Substitutions in a nanobody against the YafQ toxin

The target is a bacterial YafQ family toxin from a type II toxin-antitoxin system.

Target sequence: MKSIRRSTQFKKDYKRIKKSCKNIAELRQVINKLANDEELEPKYRDHALVGNYSGCRECHIEPDWLLIYKNSITELALIRTGSHSELF

Starting nanobody binder, numbered sequentially: QVQLVETGGGSVQAGDSLTLSCAASERIPSNYNMGWYRQVPGKEREPVAALYRSGGGANYADSVEGRFTISRDNAKNTMYLRMSSLKPEDTAVYYCAAVNYQYEGPPKAYWGQGTQVTVSS

Computed backbone of the complex, before any changes:
Amino acid sequence: MKSIRRSTQFKKDYKRIKKSCKNIAELRQVINKLANDEELEPKYRDHALVGNYSGCRECHIEPDWLLIYKNSITELALIRTGSHSELF
Amino acid sequence: QVQLVETGGGSVQAGDSLTLSCAASERIPSNYNMGWYRQVPGKEREPVAALYRSGGGANYADSVEGRFTISRDNAKNTMYLRMSSLKPEDTAVYYCAAVNYQYEGPPKAYWGQGTQVTVSS
């Protein structure tokens, strides 16, 4: 089975977002789509990253709310989530 | 209740090709992914190939990419795994499954009974 792995930093990011006014259910919906190998709708602007996050992908839950992840057939790794300024 | 049945397993030589079939008793719910998994005795089942829910694409394990092709015939409720350039390391019981992963909790799945593939050098 594919596993969904949460990095230590992702767990902290998730707790921060959960305490905010952000719609956490939208993040969970996007994660479910990724875990099930569903292509994201264009609005999520899903794309590969370079530099410090080489090997990762990024999508936009909202314009300034990012999810950074790696996805393979064996694992969905959740790396970070938050604003551009928090993650870069 | 959805039932999945694998056929097409057998014993072959390294370098041979083999095609597995997975027949579903009824149409698989749209929130489930169809895929192939395999298990070597003493190890956990591992994913081999999975169809994307949309876009017509597929995801493959690194060890089989370029050699295996997953496809489906929706009219027959049947999924296929074409395996070429088989290696002894591909020896396993192969399962088809319909799986729905969720952020929280265990995945929900329908499993076939499995078909043995044995590749001799």
């Amino acid at each position: 089975m594919k596993s969904i792995r949460r990095s230590t930093q992702f767990k902290k990011d998730y707790k921060r977002i959960k305490k905010s006014c952000k719609n956490i259910a939208e993040l969970r919906q996007v994660i479910n789509k990724l875990a099930n190998d569903e292509e994201l709708e264009p609005k999520y602007r899903d794309h590969a990253l370079v530099g410090n996050y080489s090997g990762c992908r990024e999508c936009h839950i909202e314009p300034d709310w990012l999810l950074i992840y790696k996805n393979s057939i064996t694992e969905l790794a959740l790396i970070r989530t938050g604003s551009h300024s928090e993650l870069f | 209740q959805v039932q999945l049945v694998e056929t097409g397993g057998g014993s072959v030589q390294a370098g041979d090709s083999l095609t597995l079939s997975c027949a579903a008793s009824e149409r698989i719910p749209s929130n489930y992914n169809m895929g192939w998994y395999r298990q070597v005795p003493g190890k956990e089942r591992e994913p081999v190939a999975a169809l994307y829910r949309s876009g017509g694409g597929a995801n493959y394990a690194d060890s089989v990419e370029g050699r295996f092709t997953i496809s489906r015939d929706n009219a027959k409720n049947t999924m296929y795994l074409r395996m070429s350039s088989l290696k002894p390391e591909d020896t396993a019981v192969y399962y088809c499954a319909a799986v729905n992963y969720q952020y929280e909790g265990p995945p929900k799945a329908y499993w076939g009974q499995g078909t043995q593939v044995t590749v001799s050098s």

Every structure and outcome here is computed by a prediction model, and none is measured in an assay.

1. Binder Tyr52 rests against target Asp37, while binder Glu104 grazes target Tyr14 and Arg28. How does changing tyrosine 52 to asparagine and glutamate 104 to glutamine alter recognition of the target? Prediction: recognition worsens. Asn52 hardly reaches Asp37, and Gln104 has no lasting contact. Lost aromatic packing, lost charge or both may be responsible.

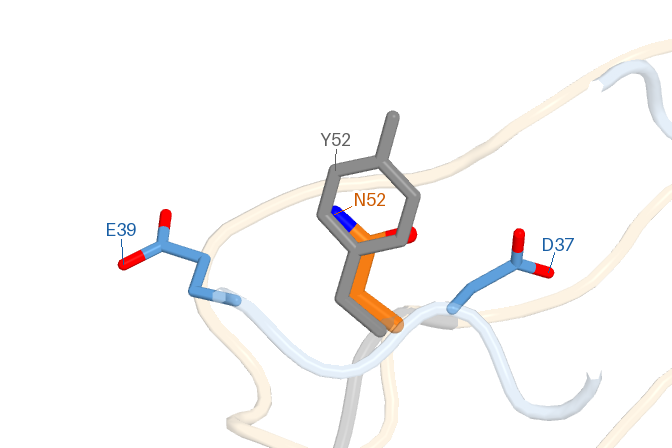
Tyrosine 52 to asparagine near target Asp37 and Glu39, with the old side chain gray, the new one orange and target residues blue. Each close-up shows one of several predicted models, with close polar atoms joined by dashes; the description keeps to bonds found in a majority of the models.

2. In the binder's CDR3 loop, Val99 touches target Met1. Nearby Tyr101 lies against target Met1, Lys2, Ala35 and Asn36, hydrogen bonding to the Lys2 backbone. What does changing valine 99 to isoleucine and tyrosine 101 to arginine do to affinity? Prediction: it lowers affinity. Ile99 still meets Met1. Arg101 keeps the hydrogen bond but gives up packing against Met1, Ala35 and Asn36, a plausible cause.

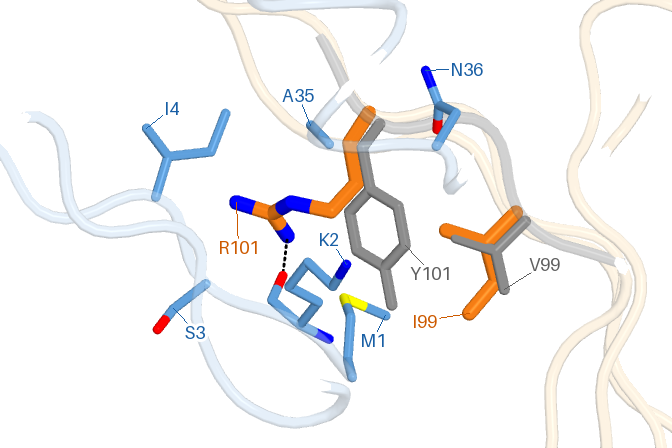
Tyrosine 101 to arginine and valine 99 to isoleucine near target Met1, Lys2, Ala35 and Asn36.

3. Binder Gly55 skims target Glu39, and binder Asn59 hydrogen bonds to target Asp37 and touches Ile73. What does changing glycine 55 to histidine and asparagine 59 to tyrosine do to binding? Prediction: it impairs binding. His55 gains a hydrogen bond to Glu39, but Tyr59 loses the one to Asp37, which may be more valuable.

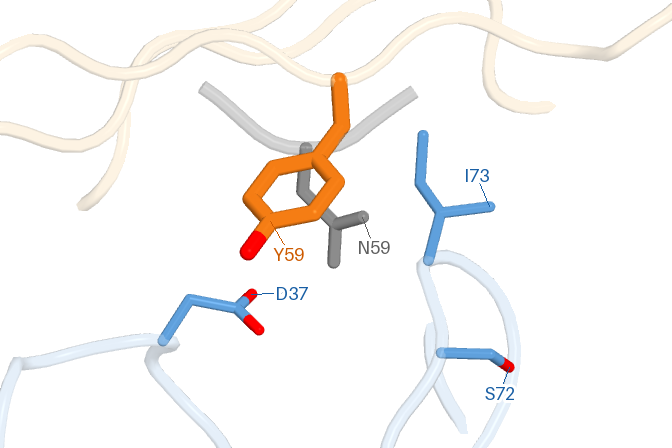
Asparagine 59 to tyrosine near target Asp37, Ser72 and Ile73.

4. Binder Tyr103, in CDR3, nestles among target Arg6, Phe10, Tyr14, Arg28, Ile31 and Leu78. Is binding enhanced by changing tyrosine 103 to arginine? Prediction: no, it is greatly diminished. No reliable placement emerges for the binder. A positive charge probably suits neither the pocket's hydrophobic residues nor its arginines.

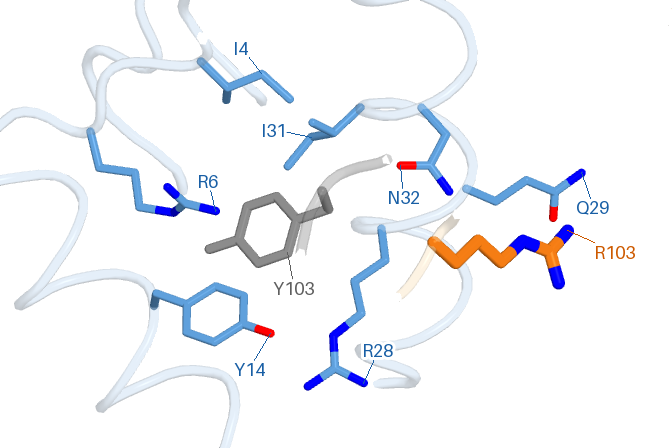
Tyrosine 103 to arginine, overlaid on the earlier pose, near target Arg6, Tyr14, Arg28 and Ile31.

5. Binder Arg53 hydrogen bonds to target Asn36 and forms a salt bridge with Glu38; binder Tyr103 hydrogen bonds to target Arg6. Claim: changing arginine 53 to threonine and tyrosine 103 to phenylalanine leaves binding about equal. True or false? Prediction: false, the candidate binds better and becomes the running best. Thr53 bonds backbone to backbone with target Asp37, and Phe103 fills the pocket without a hydroxyl. Binder Asn100 gains a hydrogen bond to target Asn36, and binder Glu104 engages target Tyr14 and Arg28. Either substitution could underlie the gain.

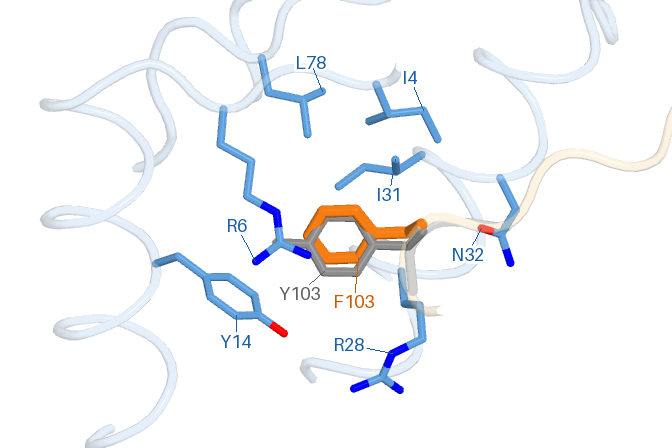
Tyrosine 103 to phenylalanine near target Arg6, Tyr14, Arg28, Ile31 and Leu78.

6. Binder Asn33, in CDR1, hydrogen bonds to target Asn36 and Asp37; binder Thr53 meets target Asp37 and Glu38. How does changing asparagine 33 to leucine and threonine 53 to arginine alter recognition? Prediction: it is essentially unchanged, and the running best stays. Leu33 touches Asn36 without hydrogen bonding, while Arg53 restores the Glu38 salt bridge, so losses and gains may cancel.

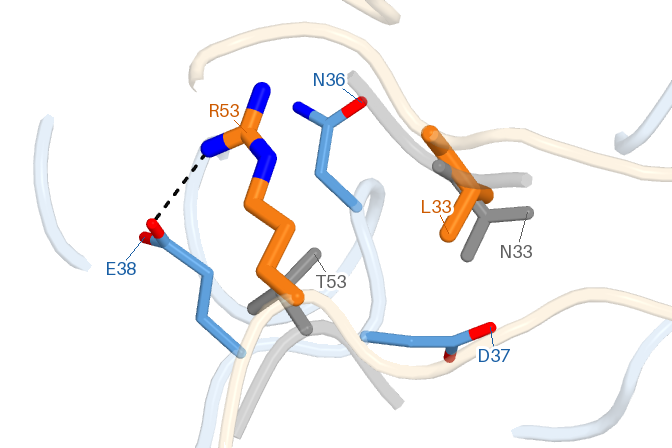
Threonine 53 to arginine and asparagine 33 to leucine near target Asn36, Asp37 and Glu38.

7. Binder Tyr101 spans the patch around target Met1 and Asn36, and binder Phe103 occupies the pocket. What does changing tyrosine 101 to tryptophan and phenylalanine 103 to leucine do to affinity? Prediction: it falls sharply. The modelled complex is too uncertain to show which substitution fits poorly.

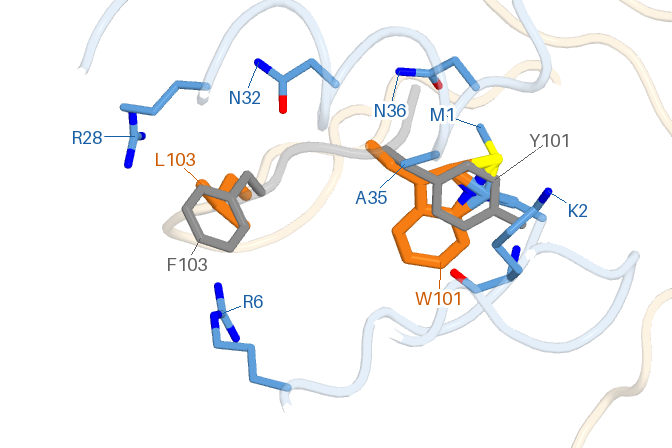
Phenylalanine 103 to leucine and tyrosine 101 to tryptophan near target Met1, Arg6, Arg28 and Asn36.

8. The ring of binder Phe103 contacts both nonpolar target residues and target Arg6 and Arg28. What does changing phenylalanine 103 to arginine do to binding? Prediction: it severely impairs binding. The binder finds no dependable orientation, again suggesting that this pocket resists positive charge.

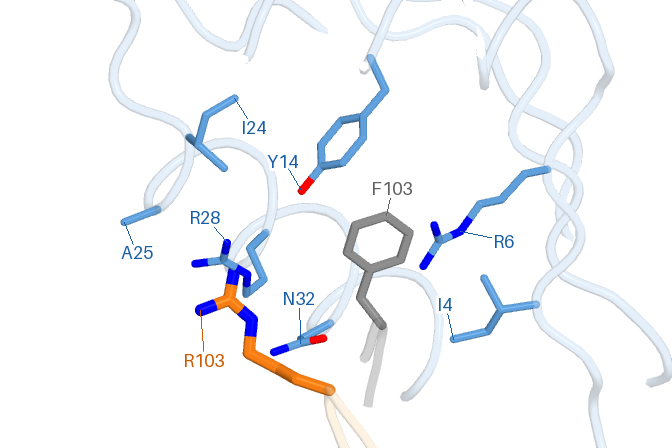
Phenylalanine 103 to arginine, overlaid on the earlier pose, near target Arg6, Tyr14 and Arg28.

9. Binder Gly55 lies at the edge of target Glu39, and binder Tyr101 bonds to the target Lys2 backbone. Is binding enhanced by changing glycine 55 to alanine and tyrosine 101 to tryptophan? Prediction: no, it is much diminished. There are no trustworthy contacts to interpret, though Trp101, shared with candidate 7, is a suspect.

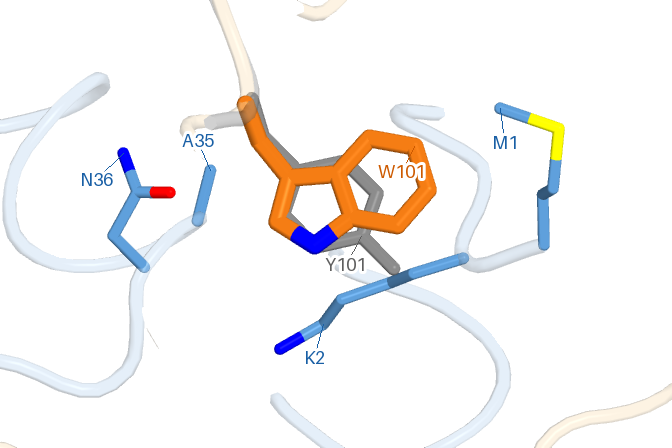
Tyrosine 101 to tryptophan near target Met1, Lys2, Ala35 and Asn36.

10. In CDR2, binder Ala50 brushes target Asp37 and Ile73, and binder Ser54 brushes target Glu39. Claim: changing alanine 50 to glycine and serine 54 to proline gives binding about equal to the running best. True or false? Prediction: false, it binds worse. Gly50 loses Asp37, Pro54 makes no stable contact, and binder Asn100 loses its bond to target Asn36. Altered backbone flexibility may unsettle the loop.

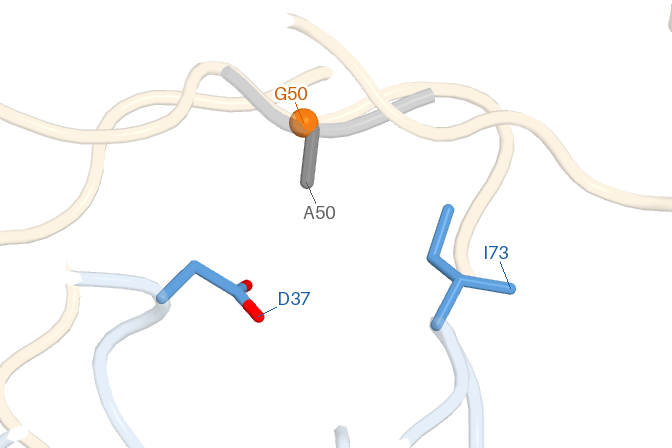
Alanine 50 to glycine near target Asp37 and Ile73.

11. Binder Tyr101 covers target Met1, Lys2, Ala35 and Asn36, whereas binder Ala109 has no regular partner. How does changing tyrosine 101 to leucine and alanine 109 to tyrosine alter recognition? Prediction: recognition worsens greatly. No convincing complex forms in the model. Leucine lacks tyrosine's ring and hydroxyl, a likely cost, although bulk at 109 could contribute.

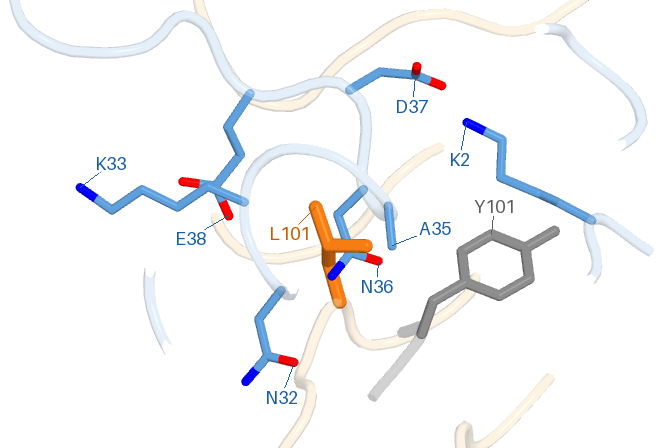
Tyrosine 101 to leucine, overlaid on the earlier pose, near target Lys2, Ala35 and Asn36.

12. Binder Ala50 just reaches target Asp37 and Ile73, while binder Phe103 sits in the pocket. What does changing alanine 50 to isoleucine and phenylalanine 103 to threonine do to affinity? Prediction: it drops steeply. The binder's position becomes uncertain. Small, polar threonine probably underfills the pocket, and isoleucine may crowd its surroundings.

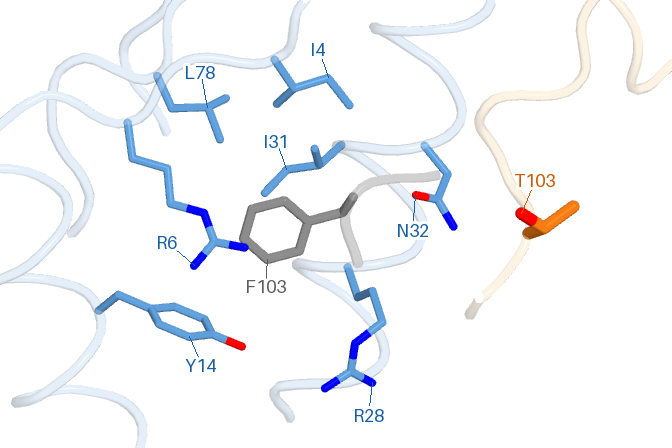
Phenylalanine 103 to threonine, overlaid on the earlier pose, near target Tyr14, Ile31 and Leu78.

13. Binder Pro107 leans on target Met1. What does changing proline 107 to tyrosine do to binding? Prediction: it strongly impairs binding. The binder shifts, Tyr107 meets target Arg5, and binder Asn33 trades target Asn36 and Asp37 for Met1 and Ser3. Compact, rigid proline may help hold CDR3 in register.

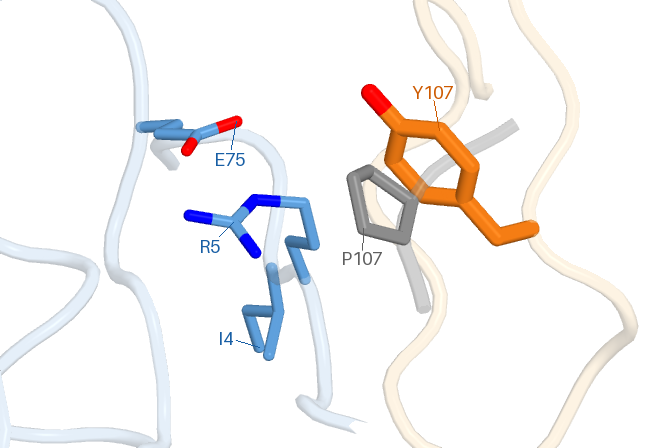
Proline 107 to tyrosine, with the old binder overlaid on the new pose, near target Ile4, Arg5 and Glu75.

14. Binder Tyr101 reaches the target Lys2 backbone with its hydroxyl. Is binding enhanced by changing tyrosine 101 to tryptophan alone? Prediction: no, it is greatly diminished. Trp101 touches the same residues but loses that hydrogen bond, and binder Val99 and Pro107 part from target Met1. The larger ring seems to disrupt this cluster, which could also explain candidates 7 and 9.

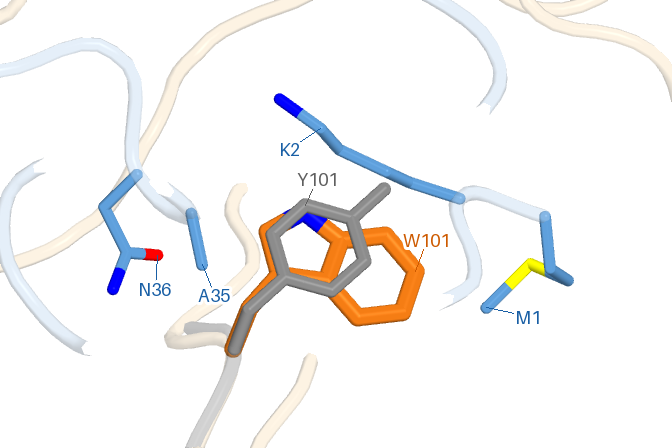
Tyrosine 101 to tryptophan beside target Met1, Lys2, Ala35 and Asn36.

15. Binder Ser54 makes only glancing contact with target Glu39. Claim: changing serine 54 to proline alone leaves binding about equal. True or false? Prediction: false, the candidate binds better and becomes the running best. Pro54 rests against Glu39, whose backbone now bonds to that of binder Thr53. Proline may steady the loop, and the comparison points to Gly50 as the liability in candidate 10.

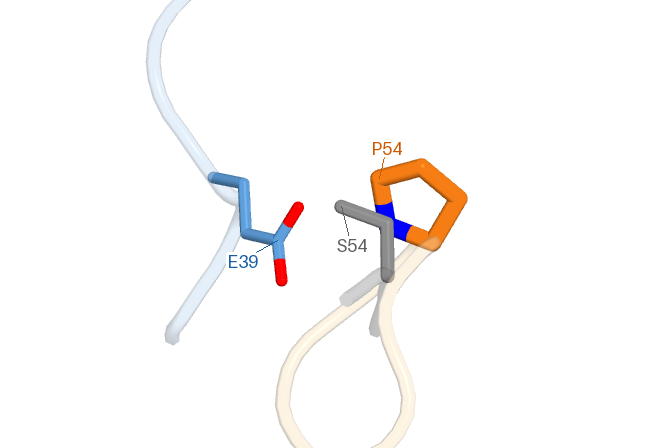
Serine 54 to proline near target Glu39.

16. Binder Pro54 contacts target Glu39, and binder Asn100 hydrogen bonds to target Asn36. How does changing proline 54 to serine and asparagine 100 to arginine alter recognition? Prediction: recognition worsens. Ser54 bonds to the Glu39 backbone in place of binder Thr53, and Arg100 scarcely meets Asn36. Removing proline could explain the decline by itself, so arginine's share is unclear.

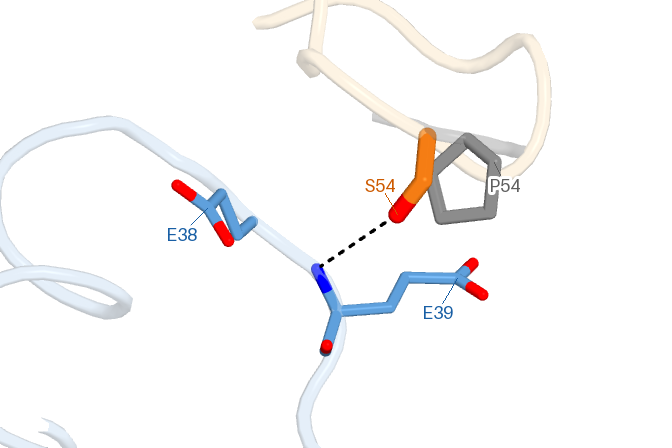
Proline 54 to serine near target Glu38 and Glu39.

17. Binder Asn33 bonds to target Asn36 and Asp37, and binder Pro54 lies against target Glu39. What does changing asparagine 33 to glutamine and proline 54 to serine do to affinity? Prediction: it raises affinity, and both substitutions are kept. Gln33 hydrogen bonds to and presses against Asp37, Ser54 bonds to the Glu39 backbone, and binder Thr53 takes over the Asn36 backbone bond. Only Gln33 separates this design from candidate 5, so it earns the credit, perhaps through its longer reach.

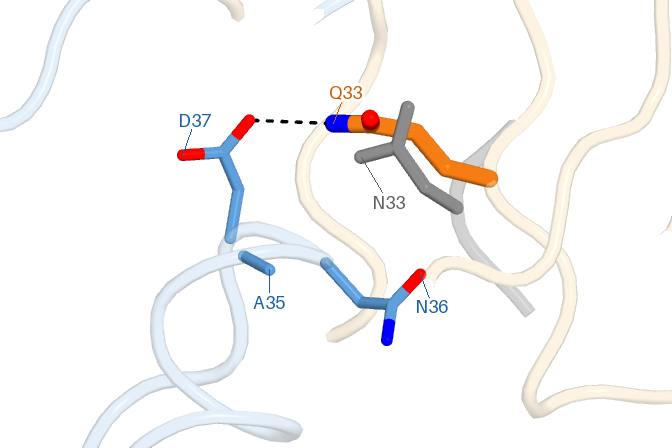
Asparagine 33 to glutamine near target Ala35, Asn36 and Asp37.

The best design overall is candidate 17, predicted to bind far better than the start, with a confidently modelled interface. It carries asparagine 33 to glutamine, arginine 53 to threonine and tyrosine 103 to phenylalanine.

Final sequence: QVQLVETGGGSVQAGDSLTLSCAASERIPSNYQMGWYRQVPGKEREPVAALYTSGGGANYADSVEGRFTISRDNAKNTMYLRMSSLKPEDTAVYYCAAVNYQFEGPPKAYWGQGTQVTVSS

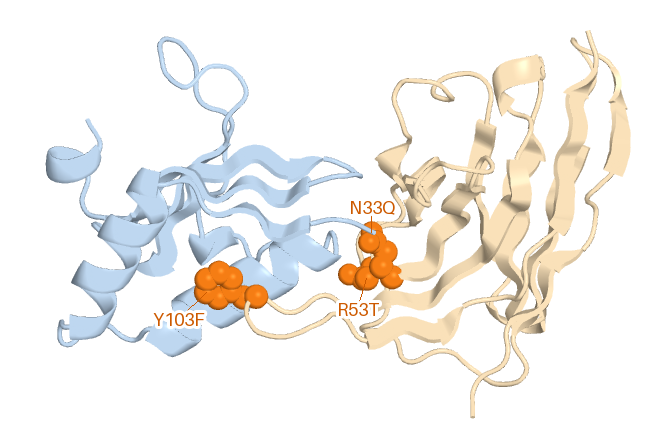
The whole final complex, with the target pale blue, the binder pale orange and side chains that differ from the start as orange spheres.

The predictions favor a binder anchored by two aromatic CDR3 residues: phenylalanine at 103 in the pocket lined by target Phe10, Tyr14, Ile31 and Leu78, and tyrosine at 101 bonding to the target Lys2 backbone. Binder Val99 and Pro107 supply nonpolar contact with target Met1, and acidic Glu104 pairs with target Arg28. Along target Asn36 to Glu39, the favored binder residues are neutral hydrogen bonders: Gln33, Thr53, Ser54 and Asn59, with proline also workable at 54. The predictions disfavor arginine at binder position 103, tryptophan at 101 and tyrosine at 107. Paired substitutions also argue, less directly, against glycine at 50 and against removing the ring at 101 or 103.